# Editing an antibody against NAD kinase

The starting design is an antibody Fv modelled against NAD kinase from Syntrophomonas wolfei subsp. wolfei.

Target: MKIILVNNRFKENTEKKAQEIAGQLSALNVEVIIDNGLDEPYAGTVDFIMVLGGDGTMLRAARRYGQRAIPVLGVNMGTVGFLSNIEINELAEYLPLILREEYSLEARMMLEVAVFQQQSLLTRVFCLNELLLRSNSPRMLSFALEISGQKLEPYRGDGLIVSTTTGSTAYSLSAGGPIADPQLDAFIVTPVASHIINKRPLVVSPEREISLHLLEEREAIIGIDGQIKMDFGAENRVLIKRAPHPLLMVNLKAKPFFTSIDRSLQRQ

Starting design: VH: EVQLVQSGAEVKKPGASVKVSCKASGYTFTDYAIHWVRQAPGQGLEWIGGINTYTGDTTYRRKFQGRVTMTADTSTSTVYMELSSLRSEDTAVYYCARDESYYDYLSGTFDYWGQGTLVTVSS VL: DVQVTQSPSSLSASVGDRVTITCRSSQSLVYSEGNTYLSWYLHKPGKAPQLLIYDVSNRFSGVPDRFSGSGSGTDFTLTISSLQPEDFATYYCLQGTHFPLTFGQGTKVEIK

The predicted pose of the binder on its target:
């Protein structure tokens, strides 16, 4: 059995804990690869991914490994997030179940994001929570949104969020978007500080294609999961689709989503 | 308009503690981490640590481990940094700064800064 | 700790001059997905530091285009193409890739 441990480069105690866990697993004849983000993603075959950290560490793991259909377990290292399933002090209790593959999986939709310069593909990235289009100057943006070839009235404002249902409790919520059940597949399109009074958040079928481009020359940024940033100008467009594979989240311990909604409200 | 407003200057004796506040406004407080940076007289900038305002999770530079505590109060959009067992070399201007990335994915890039708080440690 | 060394420690220049400041890291600053967390700050006495450049080369919102950043891996440069009177300050680079976060020692730019 081969496992990837994904950890956070900013936490010295997380690195020490990752090494301790790797030692325990090696004693059980489990091969362990540690990924702190400084090296290229492991390209070989693995059976399981364990994320040691909070939601941001999970987002990185999802972008690196989410399209590979590998079970991913979130292990909280001391504070509660939306994407962790068990606490670090519970790992020993659940480890036998992990090794026997006695757990359920919850599929979480991901975005596939393709950025173009004119007709040329610049990059393709995957996203668990959201894509953010925002102004990179004091001036607001004017931009076009198309949904499966249907051109909406132009947007004016600070930007736009295209979120998964998993991302509905993140930046989208702060911008006025709805809380969505993460078991649903959908796009949530949330304007950021729109100056057009009739621009409400949209919930869109995951089968749609979403396209964004600027209507005038402005400095803008595309943000992915709040962690990747790309310059975006008048010669660019971005195409957003449902990713080919969902993130497969491991469920060892019941985490009732609806009774935990109060934590998302605290972000307001 | 993003603003970080810090508490006023402090004069302390060696061995005491100081607690500096940093009140955020103009953005969603829990979307961004807050870091603390200091500058002693005649010295450069020194990173102390940071707090994820969403989770309350903290990361401290090793030399401050055990002497520094950072907390966040989401009801007032305020971060606190408490430094204990003060020494004369802790005399510095202390800044809070926002990390431009949010979640627990810290980019270590500080887009907005507080005005600074002078802490003077003298006997 | 990753060491970040700036050069020069100070310089004097006239309004209109091109100014170049370098920042060298003891380790590569490349992180996940090619992100390189090297940023530049301007600091005037009695004021808070101000972000100029992030991710090596991206100007922060509202920063004049006379400021530019470049570099890769371990070697980075801040360039001021035509120095203005308001550019008198101390400049710092910061690496954000490795724990702990570390600043360069600073470069004082004096205008005559």
């Amino acid at each position: 059995m081969k496992i990837i441990l994904v950890n956070n480069r900013f936490k010295e105690n997380t690195e020490k804990k990752a090494q301790e866990i790797a030692g325990q697993l090696s004693a059980l004849n489990v091969e362990v690869i540690i990924d702190n983000g400084l090296d290229e993603p492991y390209a070989g075959t693995v059976d399981f991914i364990m994320v040691l950290g909070g939601d941001g560490t999970m987002l990185r793991a999802a972008r690196r490994y989410g399209q590979r259909a590998i079970p991913v377990l979130g292990v909280n290292m001391g504070t509660v997030g939306f994407l962790s399933n068990i606490e670090i002090n519970e790992l020993a209790e659940y480890l036998p179940l992990i090794l026997r593959e006695e757990y359920s999986l919850e599929a979480r939709m991901m975005l596939e994001v393709a950025v173009f310069q004119q007709q040329s593909l610049l990059t393709r990235v995957f996203c668990l929570n959201e894509l953010l289009l925002r102004s990179n100057s004091p001036r607001m943006l004017s931009f076009a949104l198309e949904i499966s070839g249907q051109k909406l009235e132009p947007y004016r404002g600070d930007g736009l969020i295209v979120s998964t249902t998993t991302g509905s409790t993140a930046y989208s919520l702060s911008a006025g978007g709805p809380i969505a059940d993460p078991q649903l597949d959908a796009f949530i399109v949330t304007p950021v500080a729109s100056h057009i009074i009739n621009k409400r958040p949209l919930v869109v079928s995951p089968e749609r294609e979403i396209s964004l481009h600027l209507l005038e020359e402005r400095e803008a940024i595309i943000g992915i999961d709040g962690q990747i940033k790309m310059d975006f100008g008048a010669e660019n467009r971005v195409l957003i689709k449902r990713a080919p594979h969902p993130l497969l989240m491991v469920n060892l311990k019941a985490k009732p989503f609806f009774t935990s909604i109060d934590r998302s409200l605290q972000r307001q | 308009e993003v603003q970080l407003v810090q508490s006023g200057a402090e004069v302390k004796k060696p061995g005491a503690s100081v607690k500096v506040s940093c009140k955020a406004s103009g953005y969603t407080f829990t979307d961004y981490a807050i870091h603390w940076v200091r500058q002693a007289p005649g010295q450069g900038l020194e990173w102390i640590g940071g707090i994820n305002t969403y989770t309350g999770d903290t990361t401290y530079r090793r030399k401050f481990q055990g002497r520094v505590t950072m907390t966040a109060d989401t009801s007032t959009s305020t971060v606190y940094m408490e430094l204990s067992s003060l020494r004369s070399e802790d005399t510095a201007v202390y800044y809070c700064a926002r990390d431009e990335s949010y979640y627990d994915y810290l980019s270590g890039t500080f887009d907005y800064w507080g005005q600074g708080t002078l802490v003077t440690v003298s006997s | 700790d990753v060491q970040v060394t700036q050069s020069p420690s100070s310089l004097s220049a006239s309004v209109g001059d091109r100014v170049t400041i370098t920042c060298r890291s003891s380790q590569s600053l490349v992180y996940s997905e090619g992100n390189t967390y090297l940023s530049w700050y301007l600091h005037k006495p009695g004021k808070a530091p101000q972000l100029l450049i992030y991710d090596v080369s991206n100007r922060f919102s509202g920063v004049p285009d006379r400021f530019s950043g470049s570099g890769s891996g371990t070697d980075f440069t801040l360039t001021i193409s035509s120095l203005q009177p308001e550019d008198f300050a101390t400049y710092y680079c910061l690496q954000g890739t490795h724990f702990p976060l570390t600043f360069g020692q600073g470069t004082k730019v004096e205008i005559k």

Numbering is sequential along each chain. Binder residues are marked heavy or light; all others are the target's. CDR-H3 reaches toward G54, A170 and G226, CDR-L1 lies against R9, L38 and R60, and both chains meet F10. All structures and binding outcomes here are computed, not measured.

## 1. Heavy N52S/T59Y, light G96A

Q: How do heavy N52S/T59Y and light G96A affect binding strength?

A: Predicted strength increases, making this the current lead. In CDR-H2, heavy T59 only grazes F10 and K11, whereas the larger tyrosine rests against both. Heavy 52 still lacks a lasting contact, and light 96 keeps its backbone hydrogen bond to R9. The added packing may help, but no edit is tested alone.

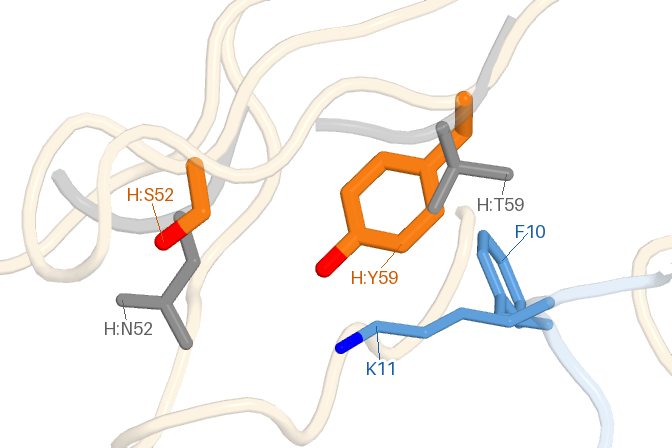
Heavy T59Y/N52S near F10 and K11, with old side chains gray, new ones orange and target residues blue. Here and below, any dashes link polar atoms that lie close in one sampled model; the discussion ignores those that don't recur across predictions.

## 2. Heavy S52N, light N35K

Q: Is heavy S52N with light N35K an upgrade?

A: No, more of a predicted sidegrade, so neither is kept. In CDR-L1, light N35 hydrogen-bonds to the Q227 backbone, while lysine merely brushes that residue. The bond appears dispensable.

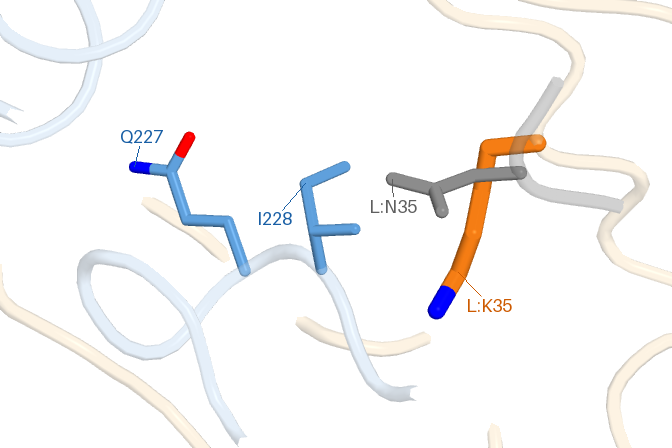
Light N35K near Q227 and I228.

## 3. Heavy T30W/Y105Q, light Y31E

Q: Does the heavy T30W/Y105Q, light Y31E variant hold on more tightly?

A: Seemingly not; its modelled grip loosens greatly, and it is dropped. Light Y31 nestles among R9, N36, G37, L38 and R60, hydrogen-bonding to R60 and the N36 backbone. Glutamate, lacking the broad ring, hardly engages this patch. Heavy W30 trades a bond to R267 for packing against Y171 and S174, while heavy Q105 stays against Q227 and bonds to R60. The pose shifts. Losing light Y31 is a plausible cause, though not an isolated one.

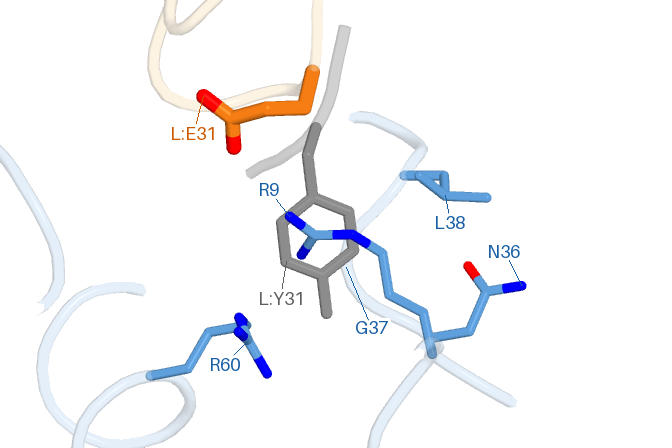
Light Y31E near R9, N36, G37, L38 and R60.

## 4. Heavy T30D/Y103F

Q: Were the binder to carry heavy T30D/Y103F, how would it fare?

A: It is predicted to match the current lead, which stays. In CDR-H1, heavy D30 touches R267 but loses threonine's bond to its backbone. In CDR-H3, heavy 103 sheds its hydroxyl and moves from D55 and L59 to A170, Y171 and R267, apparently an even trade.

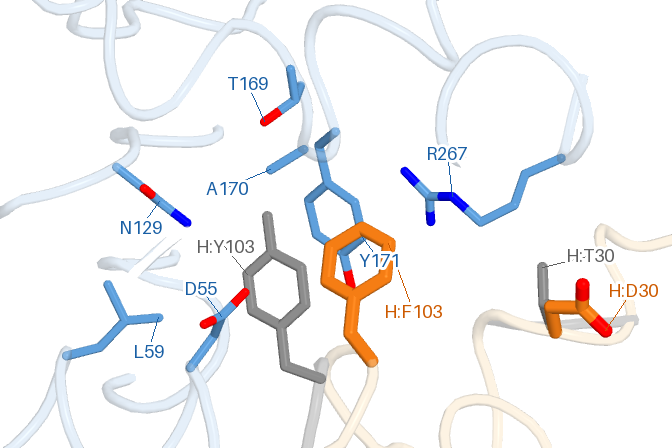
Heavy Y103F/T30D near D55, L59, A170, Y171 and R267.

## 5. Heavy T30D, light V30L/N58R

Q: What's the binding verdict on heavy T30D with light V30L/N58R?

A: Indifferent: no real predicted change, and nothing is kept. In CDR-L2, light N58 skims D231; the longer, positive arginine forms a salt bridge with it and lies against K229 and M230. Heavy 30 again loses its R267 bond, possibly offsetting this, and light 30 stays at the edge of L38.

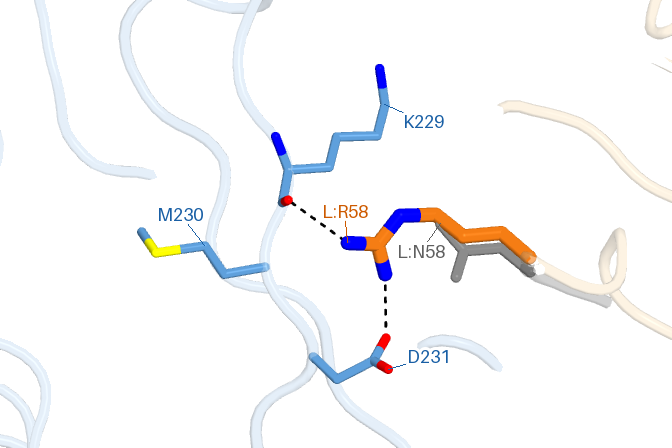
Light N58R near K229, M230 and D231.

## 6. Heavy L106M, light N35S

Q: Do heavy L106M and light N35S bring about stronger binding?

A: Yes, stronger binding is predicted, and both join the current lead. Heavy M106, like leucine, presses against F10 and bonds to R9 through its backbone. Light S35 gives up the Q227 bond. Flexible methionine might fit the ring better, but the contacts do not explain the gain.

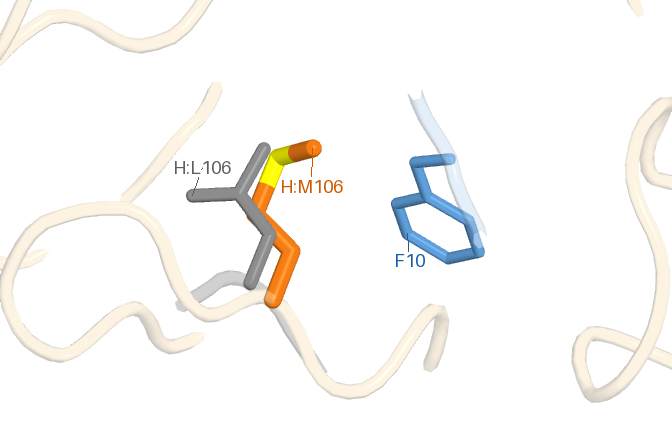
Heavy L106M beside F10.

## 7. Heavy Y103F

Q: What is the impact of heavy Y103F alone?

A: Computed binding strength is essentially unaffected, so tyrosine stays. The ring exchanges contact with D55 for A170, suggesting its hydroxyl contributes little.

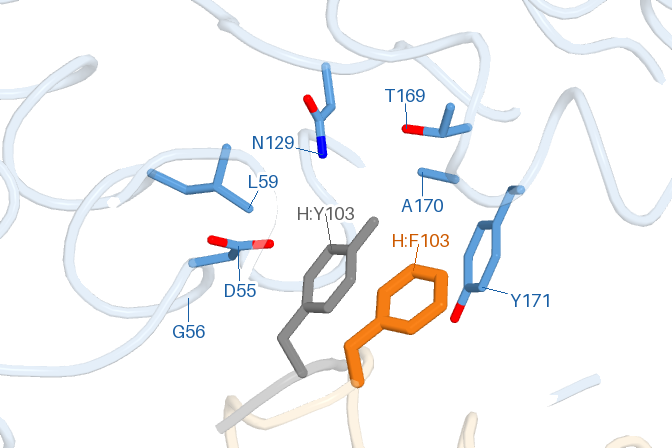
Heavy Y103F near D55, L59 and A170.

## 8. Heavy S52N/M106L, light S35H

Q: Is heavy S52N/M106L with light S35H an upgrade?

A: No, a predicted downgrade, and it is discarded. Heavy 52 remains unengaged, heavy L106 keeps the R9 and F10 contacts, and light H35 only skirts Q227, I228 and K229. Elsewhere, light T97 loses its bond to R9. The result fits a preference for heavy M106 or light S35 without separating them.

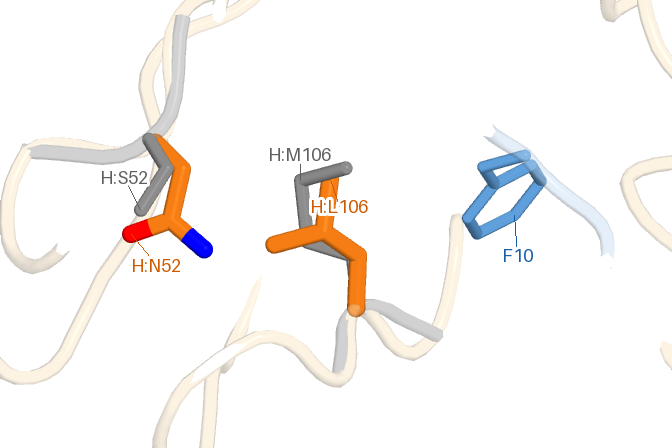
Heavy M106L/S52N, shown with F10.

## 9. Heavy S52N/Y103F

Q: Does the heavy S52N/Y103F variant hold on more tightly?

A: Seemingly not; its modelled grip stays similar, and the current lead stands. Heavy F103 adds L59 and A170 to its D55 contact, while heavy 52 finds no stable partner. Extra contacts need not improve a prediction.

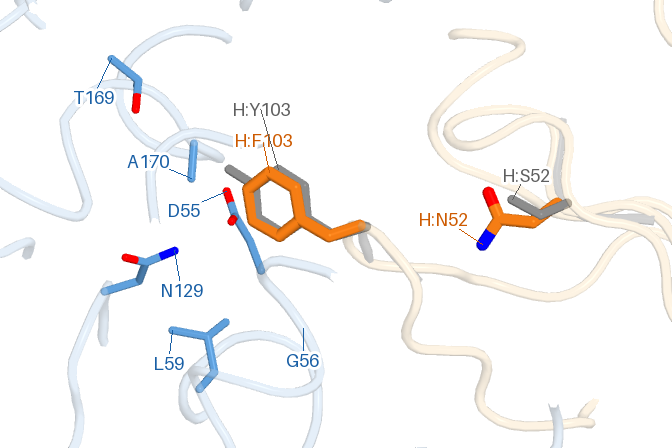
Heavy Y103F/S52N, shown with D55, L59 and A170.

## 10. Heavy Y103F, light F60L

Q: Were the binder to carry heavy Y103F and light F60L, how would it fare?

A: It is expected to be on par with the current lead, so neither is adopted. Heavy F103 touches A170 as well as D55. Light 60, in CDR-L2, has no persistent target contact with either side chain, which may explain its tolerance.

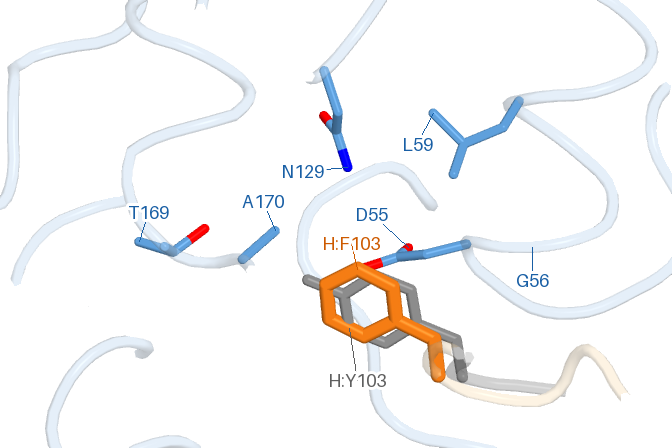
Heavy Y103F near D55, N129 and A170.

## 11. Heavy S52N/Y103F, light N58R

Q: What's the binding verdict on heavy S52N/Y103F with light N58R?

A: Favorable: stronger predicted binding, and this becomes the current lead. Light R58 turns a glancing contact with D231 into a salt bridge and lies along I221 and K229. Heavy F103 meets D55 and A170; heavy N52 stays unengaged. The heavy edits alone tie in trial 9, pointing to arginine as the difference. Given the tie in trial 5, its benefit seems to depend on the accompanying residues.

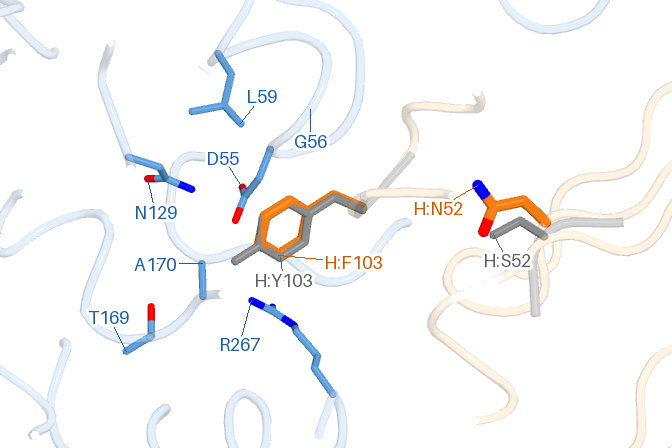
Heavy Y103F/S52N, shown with D55, A170 and R267.

## 12. Heavy D104Y, light S35V

Q: Do heavy D104Y and light S35V bring about stronger binding?

A: No, predicted binding weakens sharply, and both are rejected. In CDR-H3, heavy D104 hydrogen-bonds to the backbones of G54, G56 and T57 and to the T57 side chain. Such a glycine-rich turn suits a carboxylate by offering backbone NH groups. Bulky tyrosine instead contacts L59, E130, D225 and G226, while light V35 settles against I228. Losing the aspartate's bonds is the likelier cause.

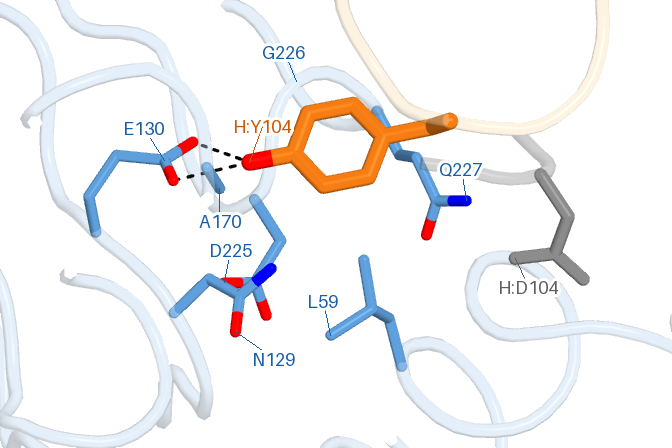
Heavy D104Y near L59, E130, D225 and G226, with the old binder overlaid on the new pose.

## 13. Heavy T30D, light F60L

Q: How do heavy T30D and light F60L affect binding strength?

A: Predicted strength is about unchanged, so neither is kept. Heavy 30 only grazes R267 before and after, and light 60 remains without a partner. Both look peripheral.

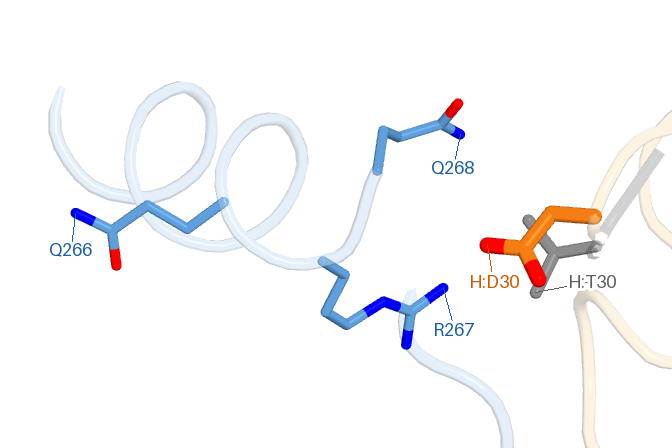
Heavy T30D near Q266, R267 and Q268.

## 14. Heavy D104S

Q: Is heavy D104S an upgrade?

A: No, a large predicted downgrade, so aspartate stays. Short, neutral serine holds none of the bonds to G54, G56 and T57, and nearby heavy Y102 loses its bonds to N129 and E130. Since small and large replacements both fare badly, the carboxylate probably anchors this loop.

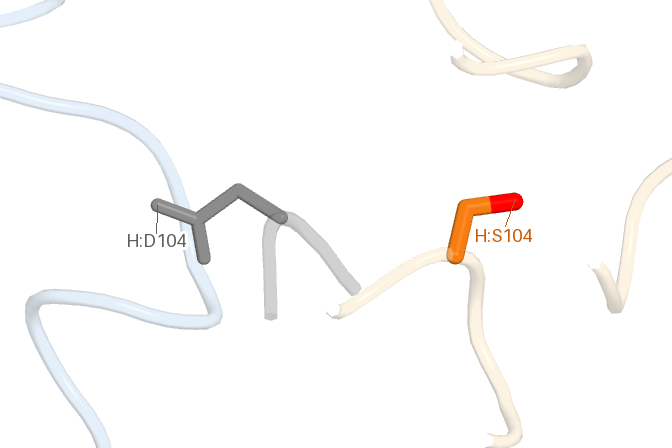
Heavy D104S, with the old binder overlaid on the new pose and no target residue close enough to draw.

## What this target wants

The best design comes from trial 11 and is predicted to bind far better than the start. It carries heavy T59Y/Y103F/L106M and light N35S/N58R/G96A.

Final design: VH: EVQLVQSGAEVKKPGASVKVSCKASGYTFTDYAIHWVRQAPGQGLEWIGGINTYTGDTYYRRKFQGRVTMTADTSTSTVYMELSSLRSEDTAVYYCARDESYFDYMSGTFDYWGQGTLVTVSS VL: DVQVTQSPSSLSASVGDRVTITCRSSQSLVYSEGSTYLSWYLHKPGKAPQLLIYDVSRRFSGVPDRFSGSGSGTDFTLTISSLQPEDFATYYCLQATHFPLTFGQGTKVEIK

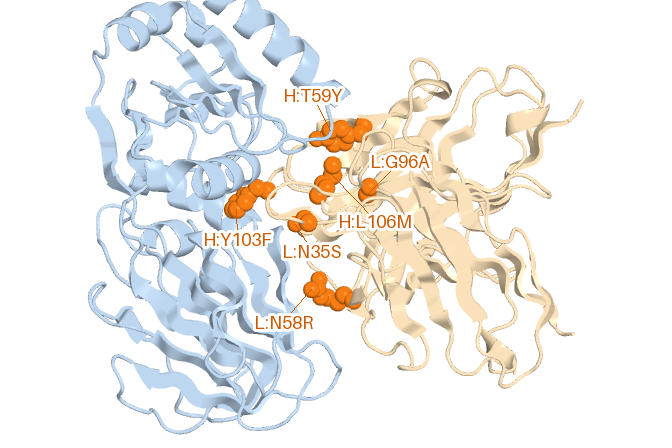
The final complex, with the target pale blue, the binder pale orange and side chains changed from the start as orange spheres.

The predictions most clearly favor aspartate at heavy 104, facing the turn from G54 to T57, with heavy Y102 bonding to N129 and E130. Heavy 103 accepts tyrosine or phenylalanine. In the final background, they also favor arginine at light 58, reaching D231.

Less certainly, because the edits come in groups, they favor tyrosine at light 31 against R9 and R60, tyrosine at heavy 59 and methionine at heavy 106 around F10, and serine at light 35. The edits tried at heavy 30 and light 60 show no benefit. Avoid swapping light Y31 for an acid and, above all, removing the carboxylate at heavy 104.